Mutations in a nanobody designed against an HxlR-family regulator

The site on this target, an HxlR-family DNA-binding transcriptional regulator from Actinomycetes, posed a problem of mixed chemistry. Helical leucines and an alanine-glycine-proline loop offered nonpolar surface and backbone groups, but glutamates and arginines lay close by. A binder had to cover the nonpolar part while accommodating charges of both signs.

Target sequence: MTRQALERLAAKWRVLLIYSLLAGPRRPAELRRRVPGITQKMLTETLRGMEADGLVERRVLKQAAPQHVEYELTALGLTLEEPLAAICKWASVNH

Starting nanobody: QVQLQESGGGLVQAGGSLRLSCAASGNTDSLYYMGWYRQAPGKEREFVAAISRRGIIRYADSVKGRFTISRDNAKNTVYLQMNSLKPEDTAVYYCASNSRRYWGQGTQVTVSS

Modelled complex:
């Protein structure tokens, strides 16, 4: 349990993407701008892994063209705000 | 469920300010982020600002530097301070939460030139 939870959070890009989504859904282009250094390939792979782990959902909004694709945290993904805040607080104290 | 109630809208001259409030009631323990969308006549509803439970903030580019979102978790209330208002900010402003799952009824903001 704890090891699997830590492994889900271990990937460098997952934490940053979770933080970028804590205030609601974002388009892939917005996520790329919010996470400096991430390549398109790494963004796609990381989001796919997060989706497989049940942390994000990909949504296609059915408004008229052009189509609008967003990623948002699931209910499970949103619960990560508190654990991540605790880690960030610990890191800021040991800076 | 969750009910969202907006207040603070009105008529203001360009360059002026308004402060919107959104109070949440009901099962508020299920709320994570709260925010604001707006819809001008003949346009689609667009994102304005949002704030997470612990204060992670996001703004639309069109309002950065002019609008400030804040949140009082004890009152389950979100505020939008709108400064340097422009006629283009005229719209119905809606409070929303949790991936647009919960919506308020809207409050009209009108900015005259």
């Amino acid at each position: 349990m704890t090891r699997q939870a830590l492994e889900r959070l271990a990937a460098k890009w997952r934490v940053l993407l979770i933080y970028s989504l804590l205030a609601g859904p974002r388009r892939p282009a917005e996520l790329r701008r919010r996470v400096p250094g991430i390549t398109q390939k790494m963004l796609t792979e990381t989001l796919r892994g997060m989706e497989a782990d049940g942390l994000v959902e990909r949504r296609v909004l059915k408004q008229a063209a052009p189509q609008h694709v967003e990623y948002e945290l699931t209910a499970l993904g949103l619960t990560l705000e508190e654990p991540l805040a605790a880690i960030c607080k610990w890191a800021s104290v040991n800076h | 469920q969750v009910q969202l109630q907006e207040s603070g809208g009105g008529l203001v001259q360009a360059g002026g300010s308004l402060r919107l409030s959104c109070a949440a009631s009901g099962n508020t323990d299920s709320l994570y982020y709260m925010g604001w969308y707006r819809q001008a006549p003949g346009k689609e509803r667009e994102f304005v600002a949002a704030i997470s439970r612990r204060g992670i903030i996001r703004y639309a580019d069109s309002v950065k530097g002019r609008f400030t979102i804040s949140r009082d978790n004890a009152k389950n209330t979100v505020y939008l301070q709108m400064n340097s208002l422009k006629p283009e900010d005229t719209a119905v402003y809606y409070c929303a939460s949790n991936s647009r799952r919960y919506w308020g009824q809207g409050t009209q903001v009108t900015v005259s030139s």

All structures and binding outcomes described here were computed, and none was measured. Residues were numbered sequentially along each chain, without an antibody numbering scheme. Each mutant was made from, and compared with, the template: the best design up to that point, initially the starting nanobody.

(1) Y33R/R58D changed CDR1 Tyr33, which lay against the target's Ala23–Pro25 loop, and CDR2 Arg58. The latter hydrogen-bonded to the target's Pro25 backbone and paired with Glu30, but also pressed against the positive Arg26. The mutant ranked worse. No reliable complex was predicted, so the effects of the two charge changes could not be separated.

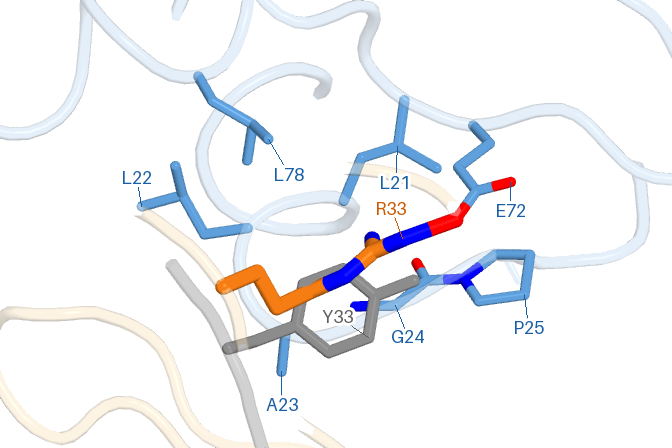
Y33R near target Leu22, Ala23 and Glu72, with the old side chain gray, the new one orange and target residues blue. Each close-up shows one of several predicted models, with close polar atoms joined by dashes; the text goes by what most predictions agree on, which may be fewer bonds.

(2) S52T/I56L altered two CDR2 residues beside the target's Leu22. Ser52 also hydrogen-bonded to target Glu81, and Ile56 also touched target Tyr19. The pair was predicted to impair binding. Both mutations preserved the general chemistry while changing shape, yet the nanobody's placement became uncertain and no contact explained the loss.

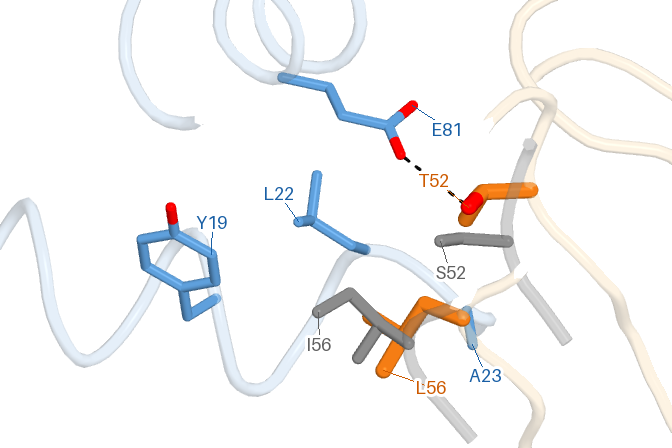
S52T/I56L with target Tyr19, Leu22, Ala23 and Glu81.

(3) Y32I replaced the CDR1 tyrosine that rested on the target's helical Leu78. It was expected to hurt, and it gave no dependable binding geometry. Isoleucine is also hydrophobic, so the position may have needed the reach or flat face of the tyrosine.

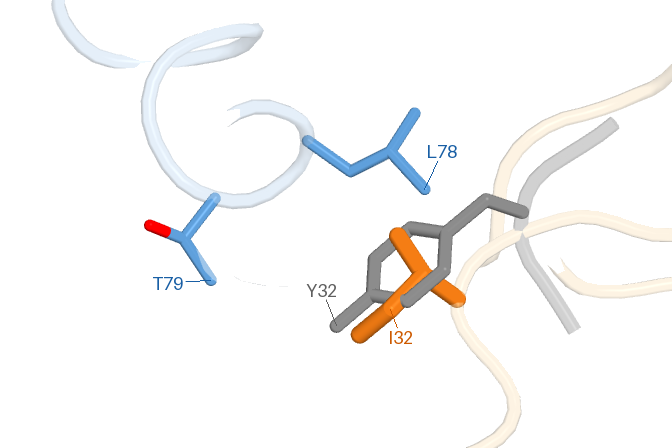
Y32I beside target Leu78 and Thr79.

(4) S52T/R58D added a methyl group to the nanobody's hydrogen-bond partner for target Glu81 and reversed the charge facing target Arg26 and Glu30. The combination was predicted to be harmful. An aspartate could in principle pair with Arg26, but the modelled complex was too uncertain to show whether it did.

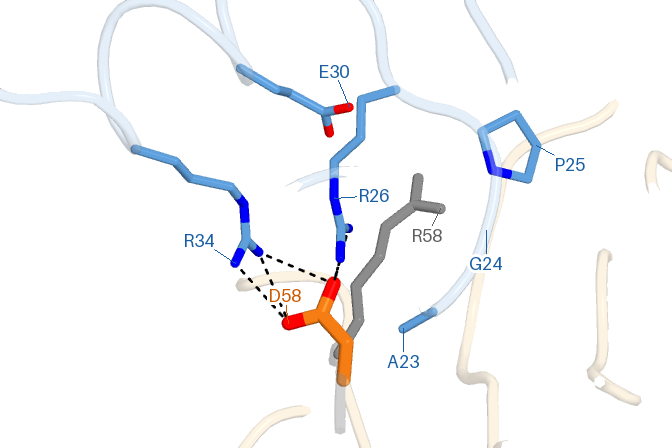
R58D with target Pro25, Arg26, Glu30 and Arg34.

(5) Y33F removed only the hydroxyl from the nanobody ring lying on the target's Ala23, Gly24 and Pro25. This mutant ranked worse and could not be placed with confidence. A polar tip may have mattered here, although the contacts of Tyr33 included no hydrogen bond to account for it.

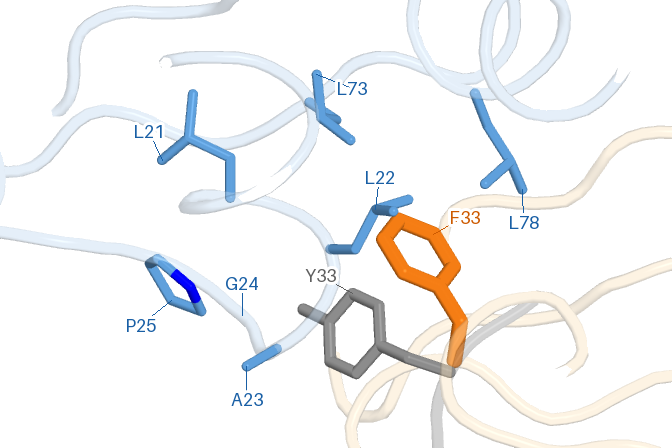
Y33F beside the target's Leu21–Pro25 segment and Leu78.

(6) Y32L/Y33M put aliphatic side chains in place of both CDR1 tyrosines, which covered target Leu78 and the Ala23–Pro25 loop, respectively. Binding was predicted to suffer, and no clear arrangement emerged. As with mutants 3 and 5, hydrophobic character alone appeared insufficient in this part of CDR1.

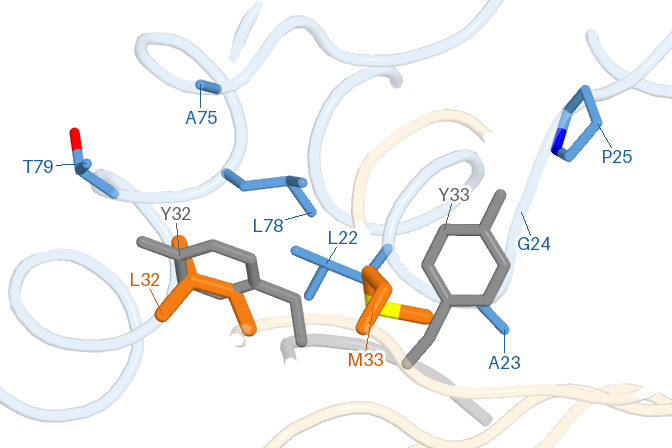
Y32L/Y33M with target Ala23, Pro25, Leu78 and Thr79.

(7) Y32D/R100I placed an acid where Tyr32 met target Leu78 and removed CDR3 Arg100, which formed a salt bridge with target Glu70 while lying near target Arg59. The mutations were expected to hurt. The predicted complex was unreliable, but a carboxylate against leucine and the loss of an ion pair were both plausible costs.

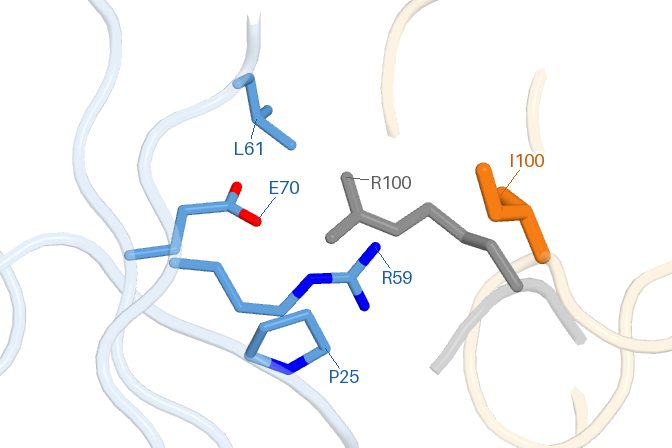
R100I, overlaid on the template's pose, with target Arg59, Leu61 and Glu70.

(8) A50V enlarged a small CDR2 residue in contact with the target's Ala23. The mutant ranked worse, without a well-defined binding mode. A branched side chain may have been too bulky so close to the target loop.

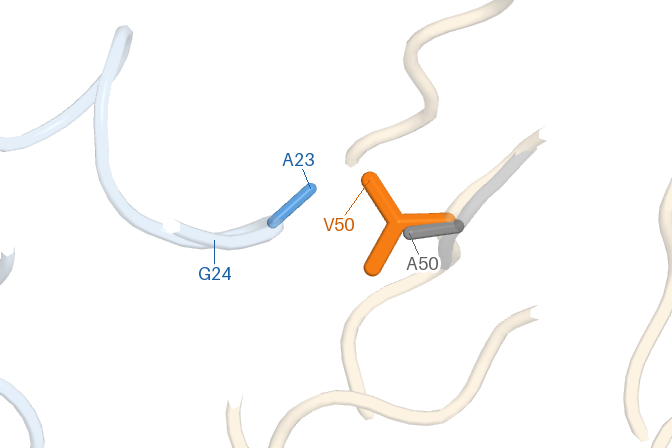
A50V, overlaid on the template's pose, beside target Ala23 and Gly24.

(9) Y33L/R54K changed the tyrosine on the target's Ala23–Pro25 loop together with CDR2 Arg54. That arginine lay along target Glu81, Glu82 and Ala85, with a backbone hydrogen bond to Glu81 and a salt bridge to Glu82. The pair was predicted to impair binding. Lysine retained the charge, but with no trustworthy structure the loss could not be assigned to either position. The starting nanobody remained the template.

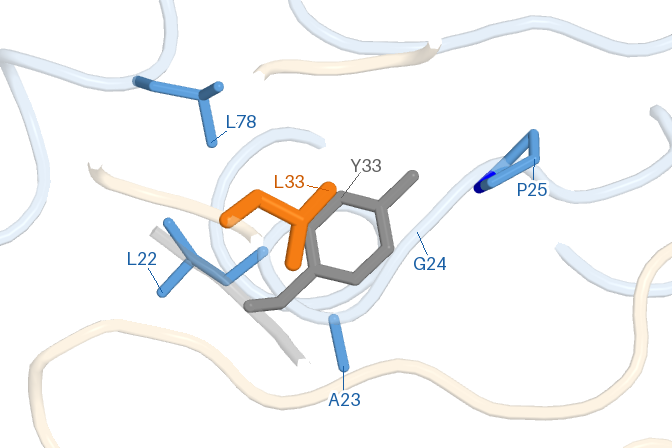
Y33L with target Leu22, Ala23, Gly24, Pro25 and Leu78.

(10) Y33R/S52T/I56L changed the nanobody residues that touched, in order, the target's Ala23–Pro25 loop, Leu22 and Glu81, and Tyr19 and Leu22. The mutant ranked far better and became the template. Arg33 formed a salt bridge with target Glu72, hydrogen-bonded to the Leu22 backbone and lay against Ala23 and Leu78. Thr52 kept the bond to target Glu81, and Leu56 rested on target Leu22. The framework also engaged: Tyr37 bonded to target Glu72, Glu44 bonded to the target's Lys62 backbone, and Phe47 met target Gly24. Lost were the nanobody's Ala50 contact, the Arg54 backbone bond and the bond from Ser99 to target Glu72.

Arginine probably suited position 33 because its long stem could cross nonpolar surface and deliver a charge to the target's Glu72. Adding Y33R reversed the outcome of mutant 2, but Y33R had ranked worse alongside R58D and was never tried alone, so the gain may have required the combination.

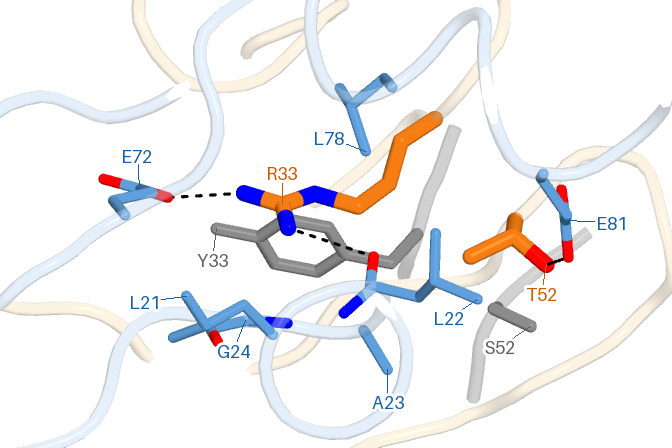
Y33R/S52T with target Leu22, Ala23, Glu72, Leu78 and Glu81.

(11) R33H/T52N replaced the nanobody arginine that linked target Glu72 and Leu22, and the threonine bonded to target Glu81. The pair was predicted to be very harmful, and the complex was no longer well defined. Histidine is shorter than arginine and mostly neutral, so it probably could not maintain the salt bridge, though Asn52 may have contributed too.

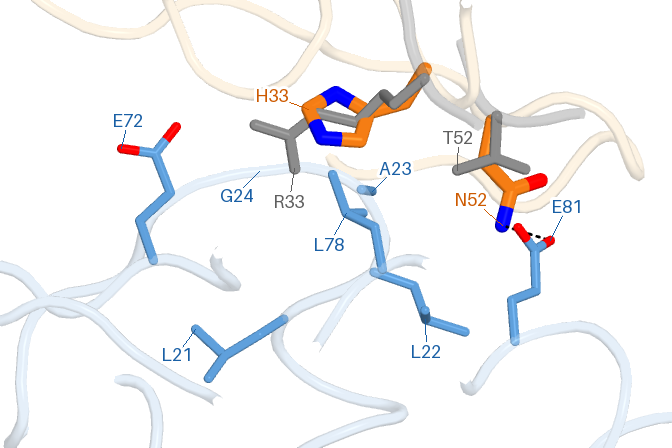
R33H/T52N with target Leu22, Ala23, Glu72 and Glu81.

(12) R33G deleted the side chain that touched the target's Leu22, Ala23, Glu72 and Leu78. It was expected to hurt severely and left no credible docked structure. This single mutation supported Arg33 as an anchor, although glycine might also have loosened CDR1.

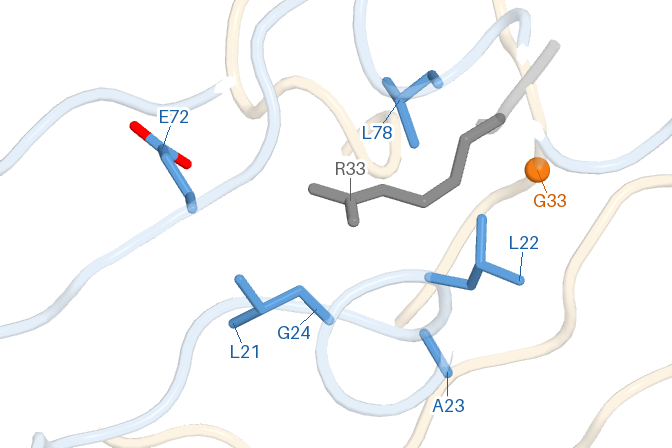
R33G with target Leu22, Ala23, Glu72 and Leu78.

(13) Y32F/L56Y removed the hydroxyl from Tyr32, now against target Leu78 and Thr79, and enlarged Leu56, which sat on target Leu22. The mutant ranked far worse, and its position on the target was unresolved. Crowding by the new CDR2 ring and loss of the CDR1 hydroxyl were both possible causes.

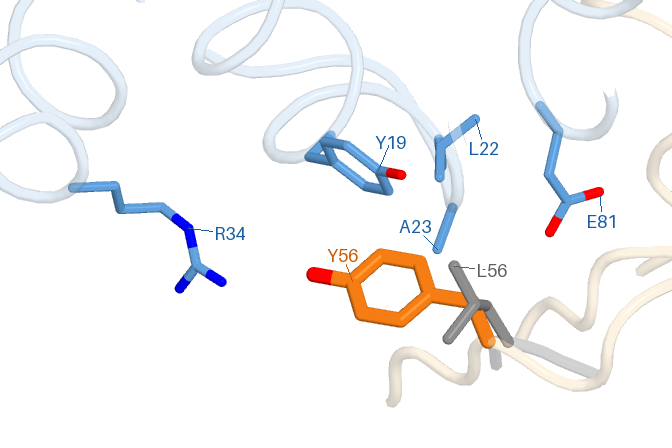
L56Y with target Tyr19, Leu22, Arg34 and Glu81.

(14) R54Y/S99A changed the arginine paired with target Glu82 and CDR3 Ser99, which touched target Glu72 and hydrogen-bonded to the Leu73 backbone. The pair was predicted to impair binding. Tyr54 still lay on target Glu81 and Glu82 but lost the salt bridge and the Ala85 contact. Ala99 kept only the contact with target Glu72, and the framework bond to target Lys62 disappeared. A neutral ring was probably a poorer partner for the acidic helix.

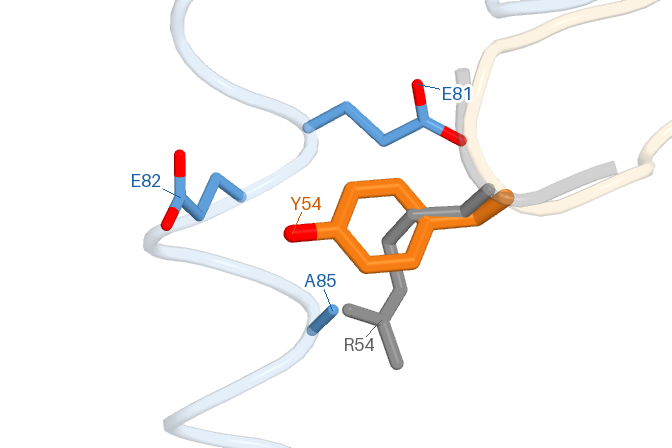
R54Y beside target Glu81, Glu82 and Ala85.

(15) S99A alone removed the hydroxyl of the CDR3 serine that met the target's Glu72 and Leu73 backbone. It was predicted to improve binding and was carried into the template. Ala99 stayed against target Glu72 and gave up the hydrogen bond, so the contacts did not explain the gain; the hydroxyl may have cost more to desolvate than its bond returned. The comparison also identified R54Y as the harmful mutation in mutant 14.

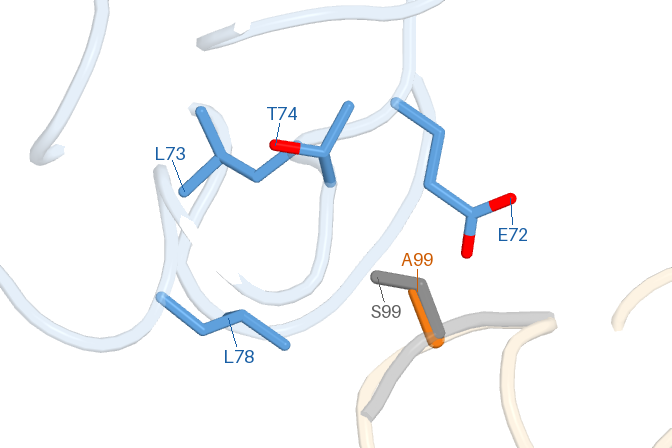
S99A with target Glu72, Leu73, Thr74 and Leu78.

(16) T52H/R54S/L56I changed three CDR2 residues. Thr52 touched target Leu22 and Ala23 and bonded to Glu81, Arg54 paired with target Glu82, and Leu56 covered target Leu22. The set was expected to hurt greatly. His52 retained only target Leu22, Ser54 made no lasting contact, and Ile56 shifted to target Ala23. The nanobody's Arg53 took over the salt bridge to Glu82, but its Arg33 left target Leu78 and its Glu44 lost the bond to target Lys62. The substitute ion pair apparently could not offset the weakened hold on the acidic helix.

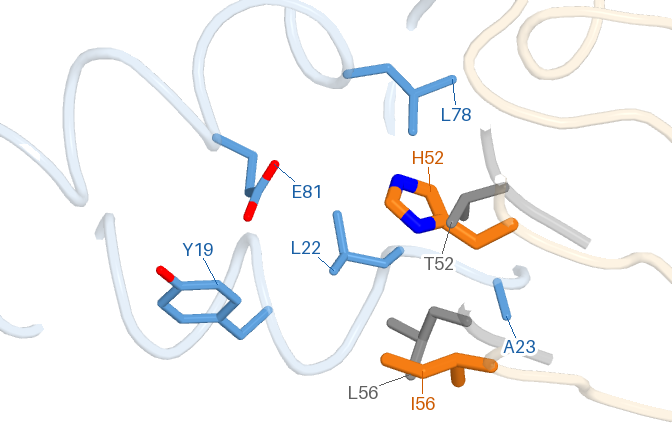
T52H/L56I with target Tyr19, Leu22, Ala23 and Glu81.

(17) R33E/R53K/R101G changed three nanobody arginines: Arg33, paired with target Glu72; CDR2 Arg53, which only grazed target Glu81 and Glu82; and CDR3 Arg101, which lay on target Ala75. The mutant ranked far worse and gave no convincing complex. Repulsion between the nanobody's Glu33 and the target's Glu72 was a likely cause, though it was not isolated.

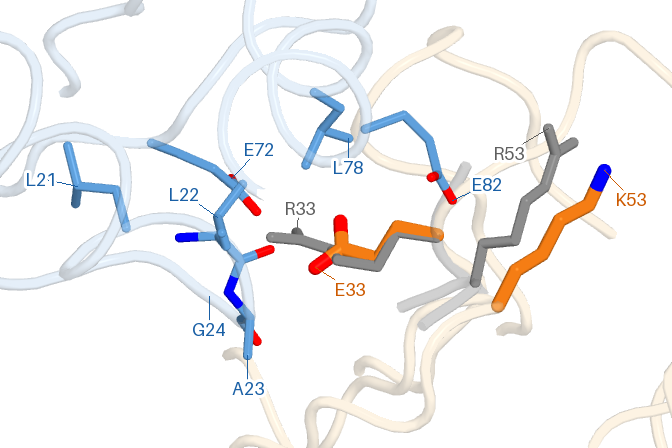
R33E/R53K, overlaid on the template's pose, with target Leu22, Glu72, Leu78 and Glu82.

(18) L31I/R58D altered CDR1 Leu31, which had no persistent target contact, and Arg58, which touched target Ala23 and Arg26, bonded to the Pro25 backbone and paired with Glu30. The pair was predicted to be helpful, and both mutations entered the template. Ile31 remained out of contact. Asp58 gave up target Pro25 and Glu30, kept Ala23 and formed a salt bridge with Arg26, while the nanobody's Arg54 regained its backbone bond to target Glu81. Turning repulsion into attraction was the likeliest reason, although an indirect effect of Ile31 was not excluded. Mutants 1 and 4 had also carried R58D and ranked worse, so any benefit seemed to depend on the surrounding residues.

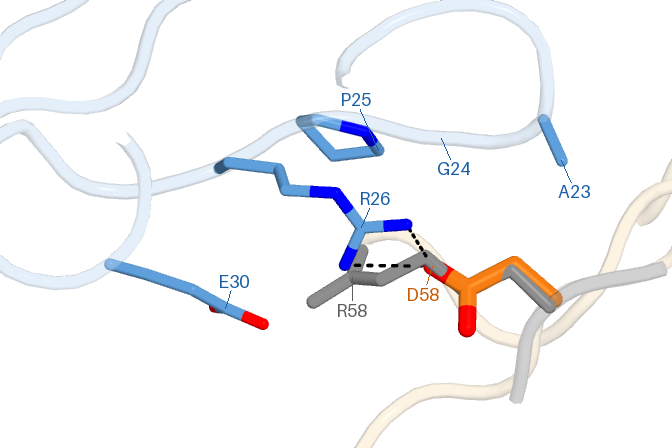
R58D with target Ala23, Pro25, Arg26 and Glu30.

(19) T52H/L56Y/A99L enlarged the nanobody residues lying against, in order, the target's Leu22, Ala23 and Glu81, its Leu22, and its Glu72. The mutations were predicted to impair binding severely, and no reliable pose was found. Added bulk probably crowded these close contacts, but no single position could be blamed.

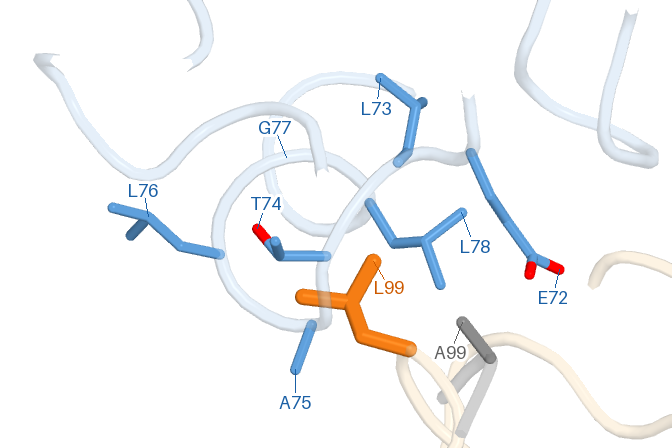
A99L, overlaid on the template's pose, beside the target's Glu72–Leu78 segment.

The best design overall was mutant 18, which carried L31I/Y33R/S52T/I56L/R58D/S99A. It ranked far better than the starting nanobody, and its interface was predicted with confidence.

Final nanobody: QVQLQESGGGLVQAGGSLRLSCAASGNTDSIYRMGWYRQAPGKEREFVAAITRRGLIDYADSVKGRFTISRDNAKNTVYLQMNSLKPEDTAVYYCASNARRYWGQGTQVTVSS

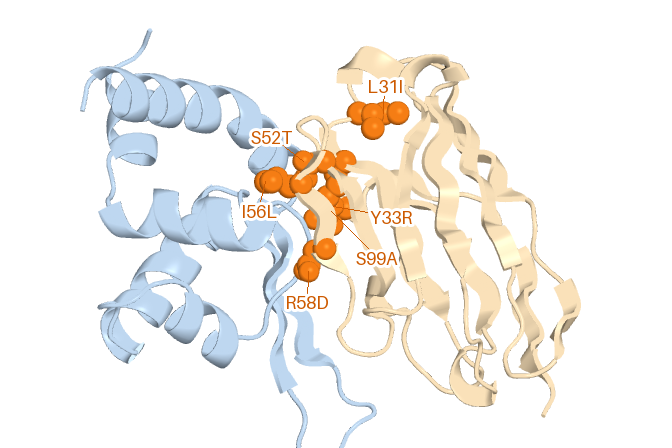
The final complex, with the target pale blue, the nanobody pale orange and side chains that differ from the start shown as orange spheres.

For this target, the predictions favored charges matched to individual partners around a closely fitted nonpolar patch. At binder position 33 they favored a long, positive side chain spanning the target's Leu22 backbone, Ala23, Leu78 and Glu72, with the binder's Tyr37 and Arg100 also engaging Glu72. They favored arginine at position 54 for the target's Glu81–Glu82 helix and, once the rest of the interface was in place, aspartate at 58 opposite target Arg26. The remaining cover came from the binder's Tyr32 on target Leu78 and Thr79, Phe47 on target Gly24 and Pro25, Leu56 on target Leu22, a compact Thr52 bonded to target Glu81, and a small Ala99 beside target Glu72.

The predictions argued against shortening Arg33, removing the charge at 54 or replacing Tyr32, and against valine at 50 in the starting design. On evidence from combined mutations only, they also disfavored an acid at 33 and bulky side chains at 52, 56 and 99. Several retained mutations had ranked worse in other combinations, so these preferences were best read as a set.